# Mutating a nanobody against a luciferase-like monooxygenase

The target is a luciferase-like monooxygenase from Actinomycetes.

Target sequence: MYSRRHIDLLRVVSADVVVAEDEATARELATGYGLWVRSIRSGEGAIPFPTPDEARAHHWSAADRELVADRTQTQFVGSPAGVADQLEVLRDATGADELLITTITHDHADRVRSYELLAEEWARR

Starting nanobody, numbered sequentially along the chain: QVQLQESGGGLVQPGGSLRLSCAASGTPISVFSTGWYRQAPGKERELVASINFNGTIDYAESVEGRFTISRDNVKNTLYLQMNSLKPEDTAMYYCRDFILDSWGQGTQVTVSS

The two are predicted to dock like this:
């Protein structure tokens, strides 16, 4: 007979991130995130992650903004140090025991680089 | 967790200005991604302005250039400065914290001649 203290007390919080060498590059890489989330939630099925130009061309209605706000307002985008600082804030504010990190970008190489940069920074802390 | 309380609404003529405040208690507002929503009668709630924890600001197209979101970490307060108000800005205005998914009670803004 197991105590209800076991697995039920583990809090895992998900965080979507985009990390690059500098904040401007990271913001550019992340431009398509809102439109990508919209495609999933609107019932159209997930589109390929947009290029920045495709994302900037999209006209945002109030309804579409609300549809994605919870994700776009909680995405962590920036330099390795900046994002890691924000993730520590998230952990503390939510009481998370673990953070589950996800990343999506247009180019796979940028996705890999984002994980590498974050992992290197996190290891120093 | 966090409690949010709006104030500053009221009746104003078209072209007028109001400054809304959202006082936070519990957790410092500087650690939050926060925003202002509005809801007019019979309409869905819409995001009007947001500021995330790294300071990135976004506005709905309908208010850009007229509204300014800001926060004061010393007073633990989020603000919405509303200028050049129009009748279509009439709504109940709410502040929201996206991280803890907390909402204030709302403050009414009425723009009428």
């Amino acid at each position: 007979m197991y105590s209800r203290r076991h697995i039920d007390l583990l809090r895992v919080v998900s965080a979507d991130v985009v990390v690059a060498e500098d904040e401007a590059t990271a913001r550019e890489l992340a431009t398509g995130y809102g439109l990508w989330v919209r495609s999933i939630r609107s019932g159209e099925g997930a589109i390929p992650f947009p290029t920045p130009d495709e994302a900037r061309a999209h006209h945002w209605s109030a309804a579409d903004r609300e549809l994605v706000a919870d994700r776009t307002q909680t995405q962590f985008v920036g330099s390795p140090a900046g994002v890691a600082d924000q993730l520590e804030v998230l952990r503390d504010a939510t009481g998370a025991d673990e953070l589950l990190i996800t990343t999506i970008t247009h180019d796979h190489a940028d996705r890999v680089r984002s994980y590498e940069l974050l992992a290197e920074e996190w290891a120093r802390r | 967790q966090v409690q949010l309380q709006e104030s500053g609404g009221g009746l104003v003529q078209p072209g007028g200005s109001l400054r809304l405040s959202c006082a936070a208690s519990g957790t410092p507002i500087s650690v939050f991604s926060t925003g202002w929503y509005r809801q007019a009668p019979g309409k869905e709630r819409e995001l009007v302005a947001s500021i995330n924890f790294n300071g990135t600001i976004d506005y709905a197209e309908s208010v850009e250039g007229r509204f300014t979101i800001s926060r004061d970490n010393v007073k633990n307060t989020l603000y919405l400065q509303m200028n050049s108000l129009k009748p279509e800005d009439t709504a109940m205005y709410y502040c929201r914290d996206f991280i803890l998914d907390s909402w204030g009670q709302g403050t009414q803004v009425t723009v009428s001649s």

All structures here are computer models, and every effect on binding is predicted from them rather than measured.

## Val31→Phe, Arg96→Lys and Leu100→Gln

The binder's Val31, in CDR1, rests against target Val89. In CDR3, Arg96 grazes target Asp70 and Leu100 grazes target Ala93. What affinity change is expected from these mutations?

Prediction: A decrease.

The variant has no reliable modelled pose, so contacts cannot explain the result. The starting design remains the current lead.

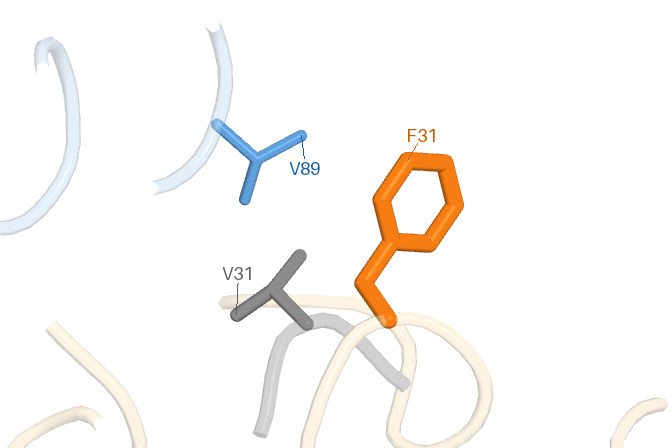
Val31→Phe beside target Val89, with the old side chain gray, the new one orange and the target's residues blue. Here and below, any dashes link polar atoms that lie close in one sampled model; the text goes by what most predictions agree on, which may be fewer bonds.

## Phe53→Ile and Leu100→Phe

Phe53, in CDR2, lies against target Phe76 and Gln86, while Leu100 only brushes target Ala93. Is this variant better than the current lead, worse, or tied?

Prediction: Far better. It becomes the current lead.

Ile53 keeps both partners and adds target Thr74, and Phe100 covers target Ala93 and Thr94. The binder's Pro28 and Phe32 also gain nonpolar contacts. A compact side chain at 53 and a broad ring at 100 may together bury more hydrophobic surface.

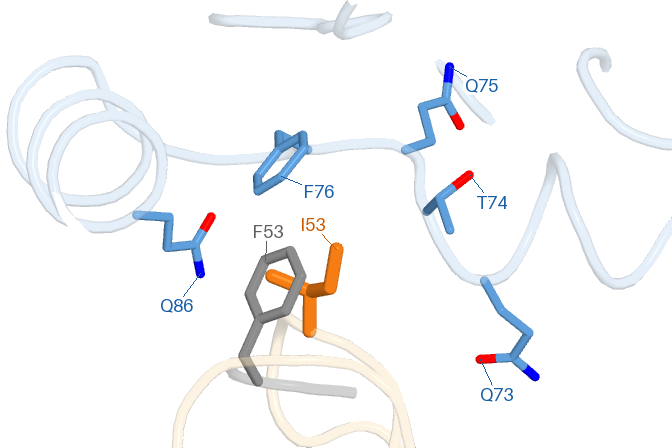
Phe53→Ile among target Gln73, Thr74, Gln75, Phe76 and Gln86.

## Val31→Leu and Ser33→Gly

Both sites are in CDR1. Val31 touches target Val89, and Ser33 hydrogen-bonds to the backbone and side chain of target Gln73. Would these mutations strengthen the binder's grip?

Prediction: No, they weaken it greatly.

Leu31 still meets Val89, but Gly33 bonds to Gln73 only through the backbone. The binder's Pro28 loses target Val89, and its Phe32 loses target Phe76. Glycine's flexibility may unsettle the loop.

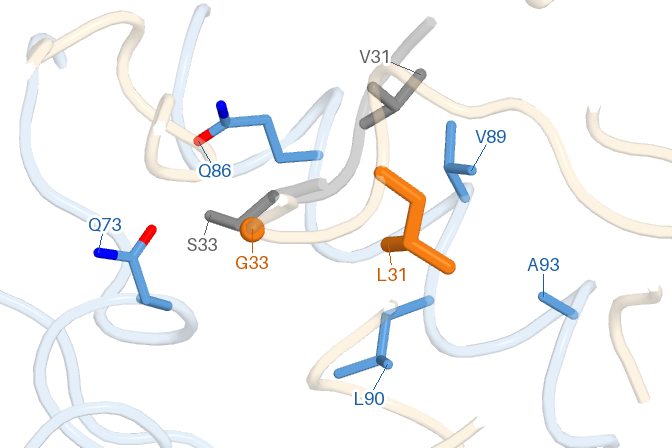
Val31→Leu and Ser33→Gly near target Gln73, Gln86, Val89, Leu90 and Ala93.

## Ser33→Gly and Ile57→Leu

Ser33 bonds to target Gln73, whereas Ile57, in CDR2, has no lasting contact with the target. Would this pair compromise the binder's hold?

Prediction: Yes, it likely would.

Gly33 hardly reaches Gln73, Leu57 finds no partner, and the binder's Phe32 again leaves target Phe76. Two setbacks sharing Gly33 suggest that this position benefits from a side chain.

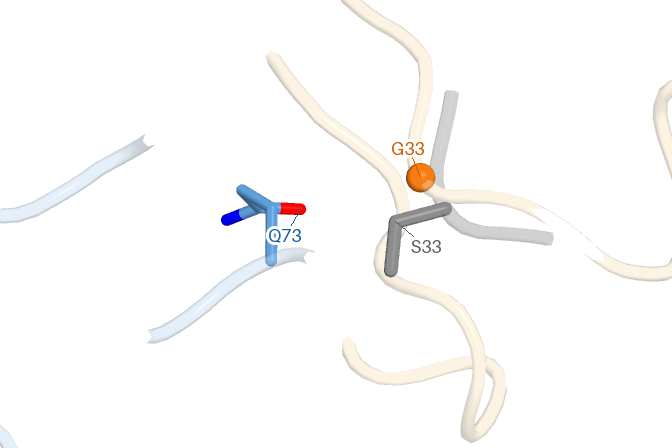
Ser33→Gly beside target Gln73.

## Phe32→Trp and Ser33→Leu

Phe32, in CDR1, sits on target Phe76, Val89 and Leu90, while Ser33 bonds to target Gln73. Suppose you need a binder at least as good as the current lead. Does this variant clear that bar?

Prediction: No, it falls far short.

Trp32 trades Phe76 for target Ala93, and Leu33 presses on target Gln73 and Thr74 without hydrogen bonds. Two enlarged neighbours may keep the loop from seating well.

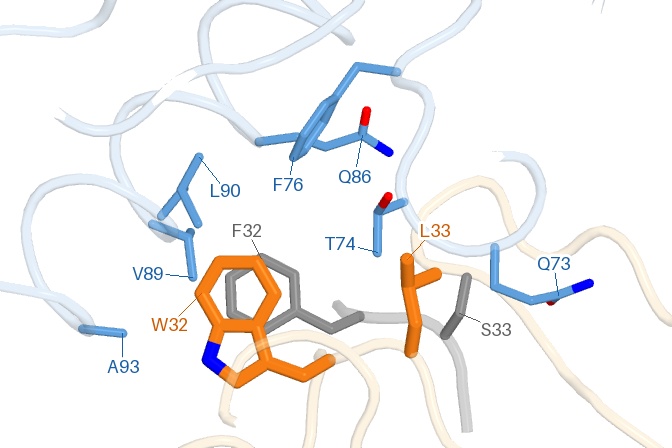
Phe32→Trp and Ser33→Leu near target Gln73, Thr74, Phe76, Val89, Leu90 and Ala93.

## Thr56→Ile and Phe100→Asn

Thr56, in CDR2, skims target Arg27, and Phe100 covers target Ala93 and Thr94. True or false: these mutations would favor binding over the current lead.

Prediction: False; they would disfavor it.

Ile56 still skims Arg27, but Asn100 holds no steady contact, and the binder's Phe32 loses target Phe76 and Val89. A short polar amide is probably a poor substitute for a ring lying on methyl groups.

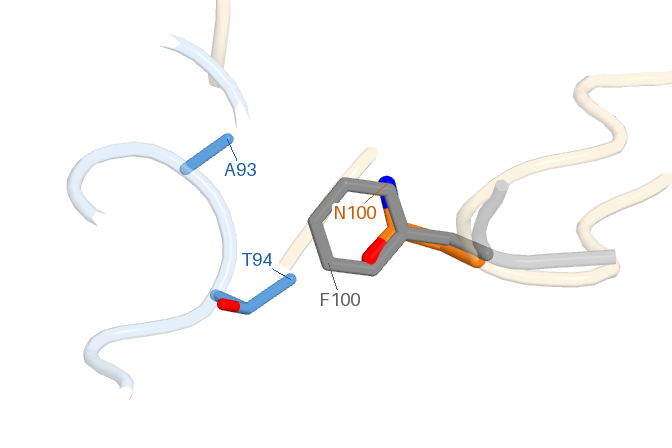
Phe100→Asn beside target Ala93 and Thr94.

## Pro28→Gly, Thr56→Ile and Ile99→Val

Pro28, in CDR1, contacts target Val89 and Ala93, and Thr56 skims target Arg27. Ile99, in CDR3, leans on target Thr74 and Leu90. How is affinity expected to change?

Prediction: It increases. This variant becomes the current lead.

All three new residues touch the target only lightly, and the binder's Ser33 loses some contact with target Gln73. CDR2, however, engages further: Asn52 meets target Gln73, while Ile53 and Asn54 hydrogen-bond to the backbone of target Gln73 and Gln75, respectively. These bonds may help, but they also appear in the preceding variant, so they cannot be the whole explanation.

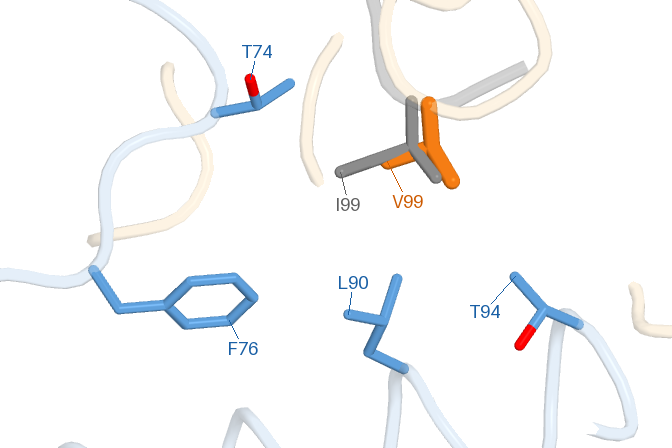
Ile99→Val near target Thr74, Phe76, Leu90 and Thr94.

## Thr27→Ser, Ser50→Ala and Arg96→Ile

The binder's Thr27, in CDR1, brushes target Ala93. Ser50, in CDR2, hydrogen-bonds to target Gln73, and Arg96 now forms a salt bridge with target Glu66. Better, worse or a tie?

Prediction: Worse.

Ser27 and Ile96 make no steady contact, and Ala50 has no hydroxyl to offer Gln73. The binder's framework Tyr37 also loses its hydrogen bond to Glu66. Depriving these polar target residues of partners probably outweighs a new salt bridge from binder Asp58 to target Arg65.

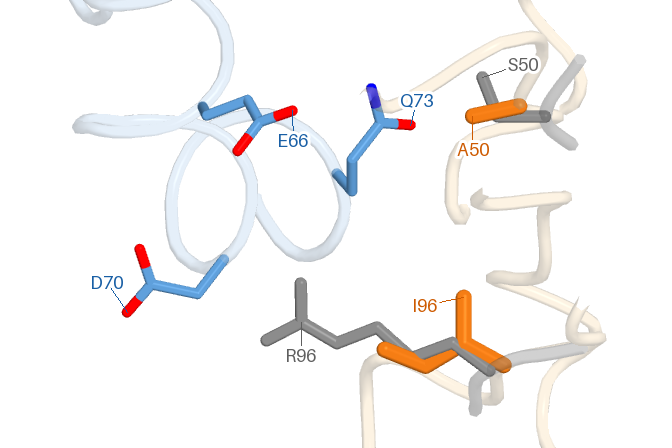
Ser50→Ala and Arg96→Ile near target Glu66, Asp70 and Gln73.

## Ser30→Glu, Ser33→Thr and Ile53→Glu

Ser30, in CDR1, grazes target Val89, and Ser33 bonds to the backbone of target Gln73. Ile53 nestles among target Gln73, Thr74 and Phe76, its backbone bonding to Gln73 and Gln86. Would this variant grip more strongly?

Prediction: No, far more weakly.

No dependable pose emerges. Burying a charge at 53 beside Phe76 could be costly, but that is an inference from chemistry alone.

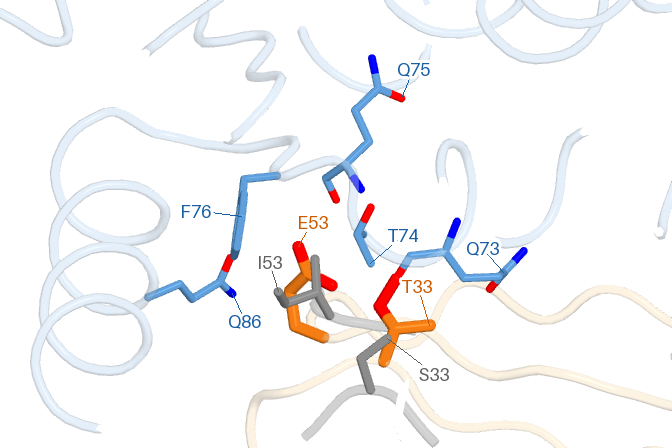
Ile53→Glu and Ser33→Thr near target Gln73, Thr74, Gln75, Phe76 and Gln86.

## Phe32→Leu, Ser50→Ile and Phe98→Leu

Phe32 rests on target Val89 and Leu90, and Ser50 bonds to target Gln73. Phe98, in CDR3, lies across target Ala69 and Gln73. Is the hold likely to suffer?

Prediction: Yes, severely.

Leu32 falls out of steady contact, Ile50 touches Gln73 without a hydrogen bond, and Leu98 shifts to the charged target Asp70. Leucine may lack the reach and flat face that let the rings cover these helices.

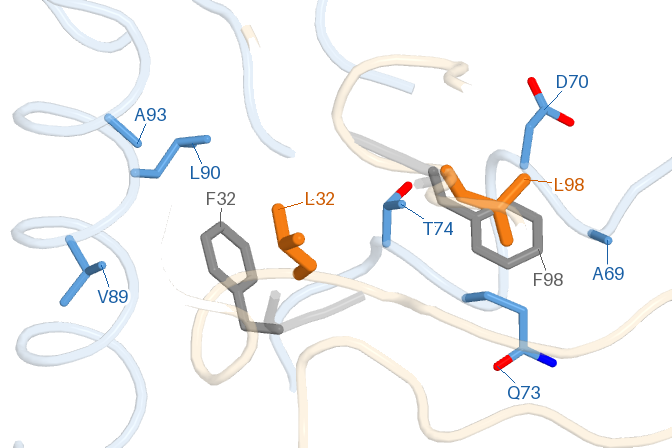
Phe98→Leu and Phe32→Leu near target Ala69, Asp70, Gln73, Val89 and Leu90.

## Ser30→Arg and Ile53→Tyr

Ser30 lightly touches target Val89, while Ile53 fits against target Gln73, Thr74 and Phe76. Does this variant at least match the current lead?

Prediction: No, it misses by a wide margin.

Arg30 still only grazes Val89. Tyr53 reaches target Gln75, Val77 and Gln86 and keeps Phe76, but abandons Gln73 and Thr74. The binder's Asn52 and Asn54 lose contacts too, suggesting that the ring displaces CDR2.

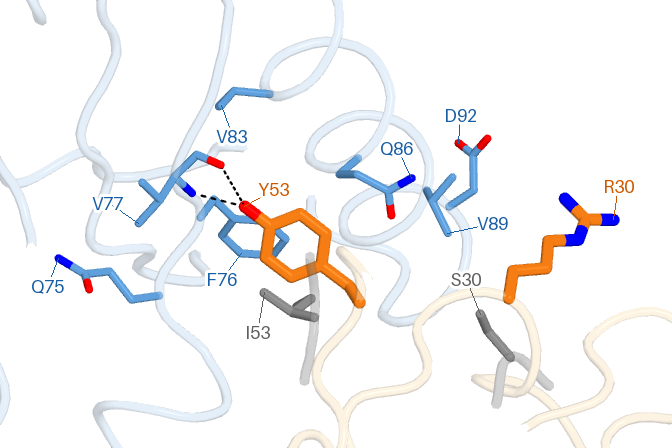
Ile53→Tyr and Ser30→Arg near target Gln75, Phe76, Val77, Gln86 and Val89.

## Ile53→Leu and Phe100→Leu

Ile53 combines nonpolar contacts with backbone bonds to target Gln73 and Gln86, and Phe100 spans target Ala93 and Thr94. True or false: two leucines here would favor binding.

Prediction: False; they would strongly disfavor it.

Leu53 touches target Thr74 and Phe76 but loses both bonds, and Leu100 reaches only Ala93. The salt bridge from binder Arg96 to target Glu66 also disappears. Both sites remain hydrophobic, so shape probably matters.

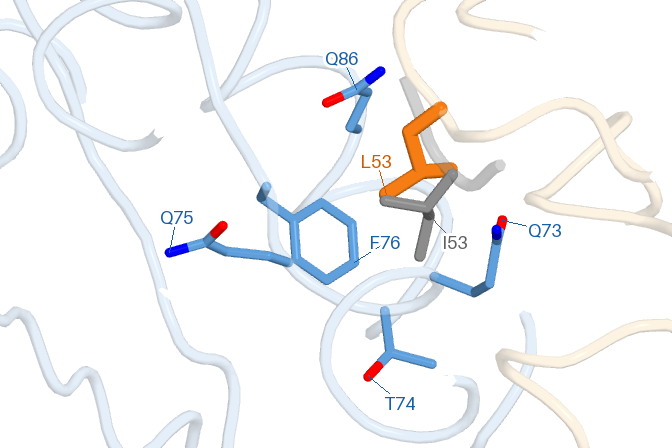
Ile53→Leu among target Gln73, Thr74, Gln75, Phe76 and Gln86.

## Gly28→Leu and Ile56→Ser

Gly28 barely reaches target Ala93, and Ile56 skims target Arg27. What is the expected change in affinity?

Prediction: A decrease.

Leu28 brushes target Val89, Ser56 has no stable partner, and the binder's Asn54 loses target Phe76. Other contacts are gained, so these small shifts offer no clear explanation.

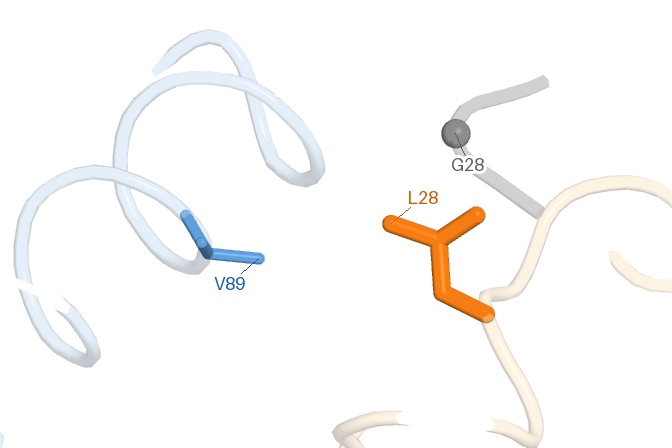
Gly28→Leu beside target Val89, with the old binder laid onto the new pose.

## Gly28→Pro and Ile53→Val

Gly28 makes glancing contact with target Ala93, while Ile53 engages target Gln73, Thr74, Phe76 and Gln86. Would you tag this variant better, worse or tied?

Prediction: Roughly tied. The current lead stays.

Pro28 has no steady contact, and Val53 preserves all of isoleucine's interactions. Valine and isoleucine both branch at the beta carbon, which may hold the backbone in a shape suited to its hydrogen bonds.

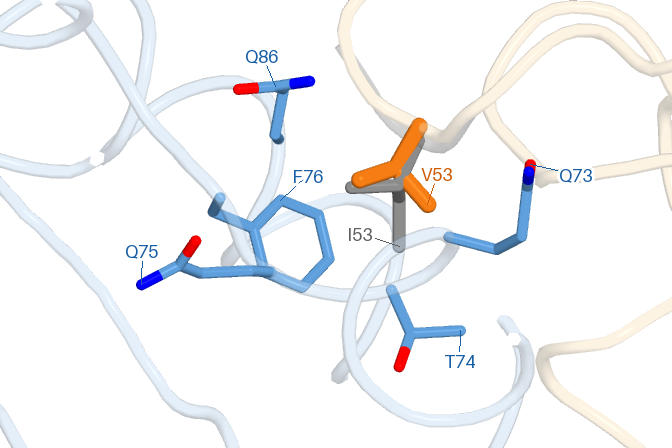
Ile53→Val among target Gln73, Thr74, Gln75, Phe76 and Gln86.

## Phe32→Ile and Ser33→Arg

Phe32 contacts target Val89 and Leu90, and Ser33 bonds to the backbone of target Gln73. Would these mutations tighten the grip?

Prediction: No, they loosen it drastically.

The modelled pose is too uncertain to interpret. Arginine may be too large for position 33, and isoleucine too short for 32.

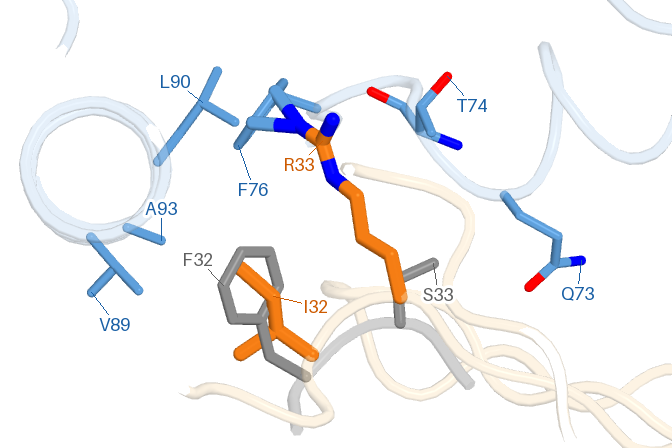
Ser33→Arg and Phe32→Ile near target Gln73, Thr74, Phe76, Val89 and Leu90.

## Phe32→Leu, Ile53→Leu and Val99→Leu

Phe32 lies on target Val89 and Leu90, Ile53 pairs its backbone with target Gln73, and Val99 brushes target Thr74, Leu90 and Thr94. Would three leucines compromise the hold?

Prediction: Yes, very much so.

Leu99 settles on Leu90, but Leu32 again disengages and Leu53 again loses the Gln73 bond. The repetition supports a preference for phenylalanine at 32 and beta branching at 53.

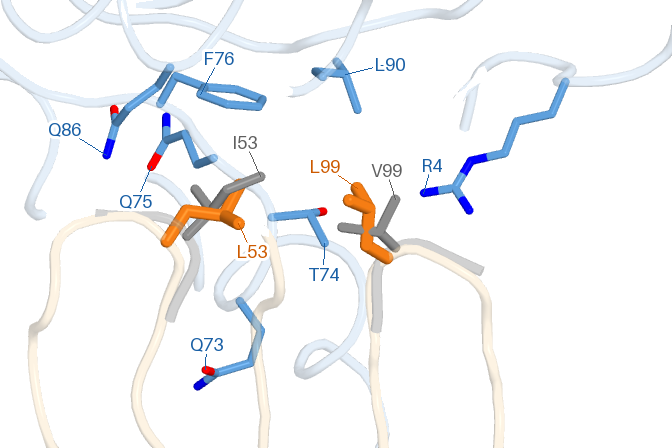
Ile53→Leu and Val99→Leu near target Gln73, Thr74, Phe76, Gln86 and Leu90.

## Val31→Leu and Ser33→Ala

Val31 now has no steady target contact, while Ser33 bonds to the backbone of target Gln73. Is this variant at least as good as the current lead?

Prediction: Yes, and it surpasses it, becoming the current lead.

Leu31 also stays clear of the target, and Ala33 lightly touches target Gln73 and Thr74. The contacts do not explain the gain, but serine's hydrogen bond appears dispensable. A methyl group may suit this space without glycine's floppiness or a larger residue's crowding.

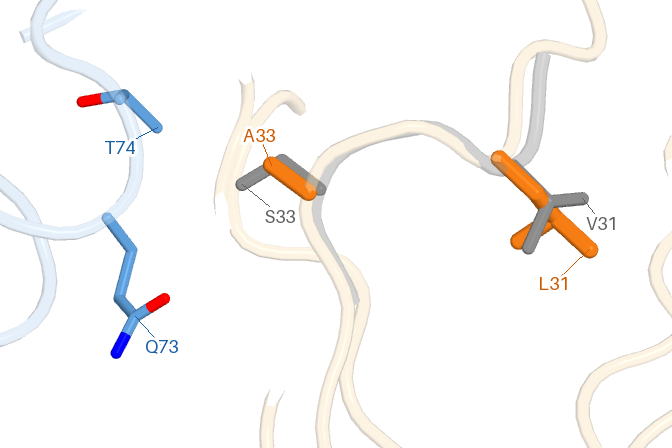
Ser33→Ala and Val31→Leu, with target Gln73 and Thr74.

## What this target wants from a binder

The best design carries Pro28→Gly, Val31→Leu, Ser33→Ala, Phe53→Ile, Thr56→Ile, Ile99→Val and Leu100→Phe. Its interface is modelled with confidence, and it is predicted to bind far better than the starting design.

Best design: QVQLQESGGGLVQPGGSLRLSCAASGTGISLFATGWYRQAPGKERELVASININGIIDYAESVEGRFTISRDNVKNTLYLQMNSLKPEDTAMYYCRDFVFDSWGQGTQVTVSS

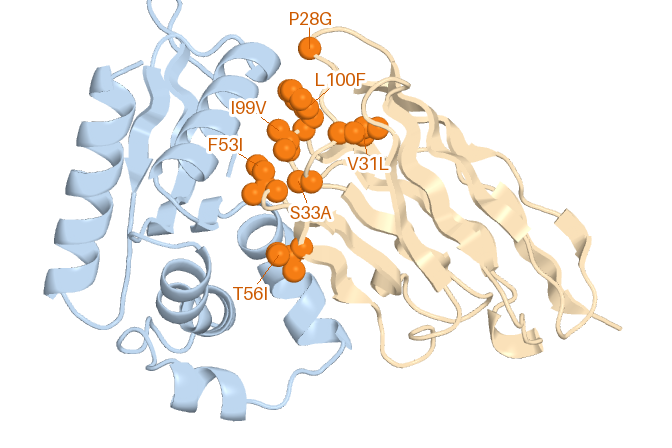
The whole final complex, with the target pale blue, the binder pale orange and side chains that differ from the start as orange spheres.

Because mutations come in groups, each position's role is inferred. The predictions favor phenylalanine at three binder positions: 32 against target Val89, 98 across target Ala69 and Gln73, and 100 over target Ala93 and Thr94.

In CDR2, they favor isoleucine or valine at 53, touching target Thr74 and Phe76 while the backbone bonds to target Gln73 and Gln86. Next to it, the binder's Asn54 bonds to the backbone of target Gln75 and Val77. Polar partners also appear worth keeping: binder Ser50 and Asn52 for target Gln73, and binder Tyr37 and Arg96 for target Glu66. Position 33 seems to need a small side chain, alanine or serine.

The predictions argue against glycine or bulk at 33, against leucine, glutamate or aromatic rings at 53, and against replacing any of the three phenylalanines, even with another hydrophobic residue.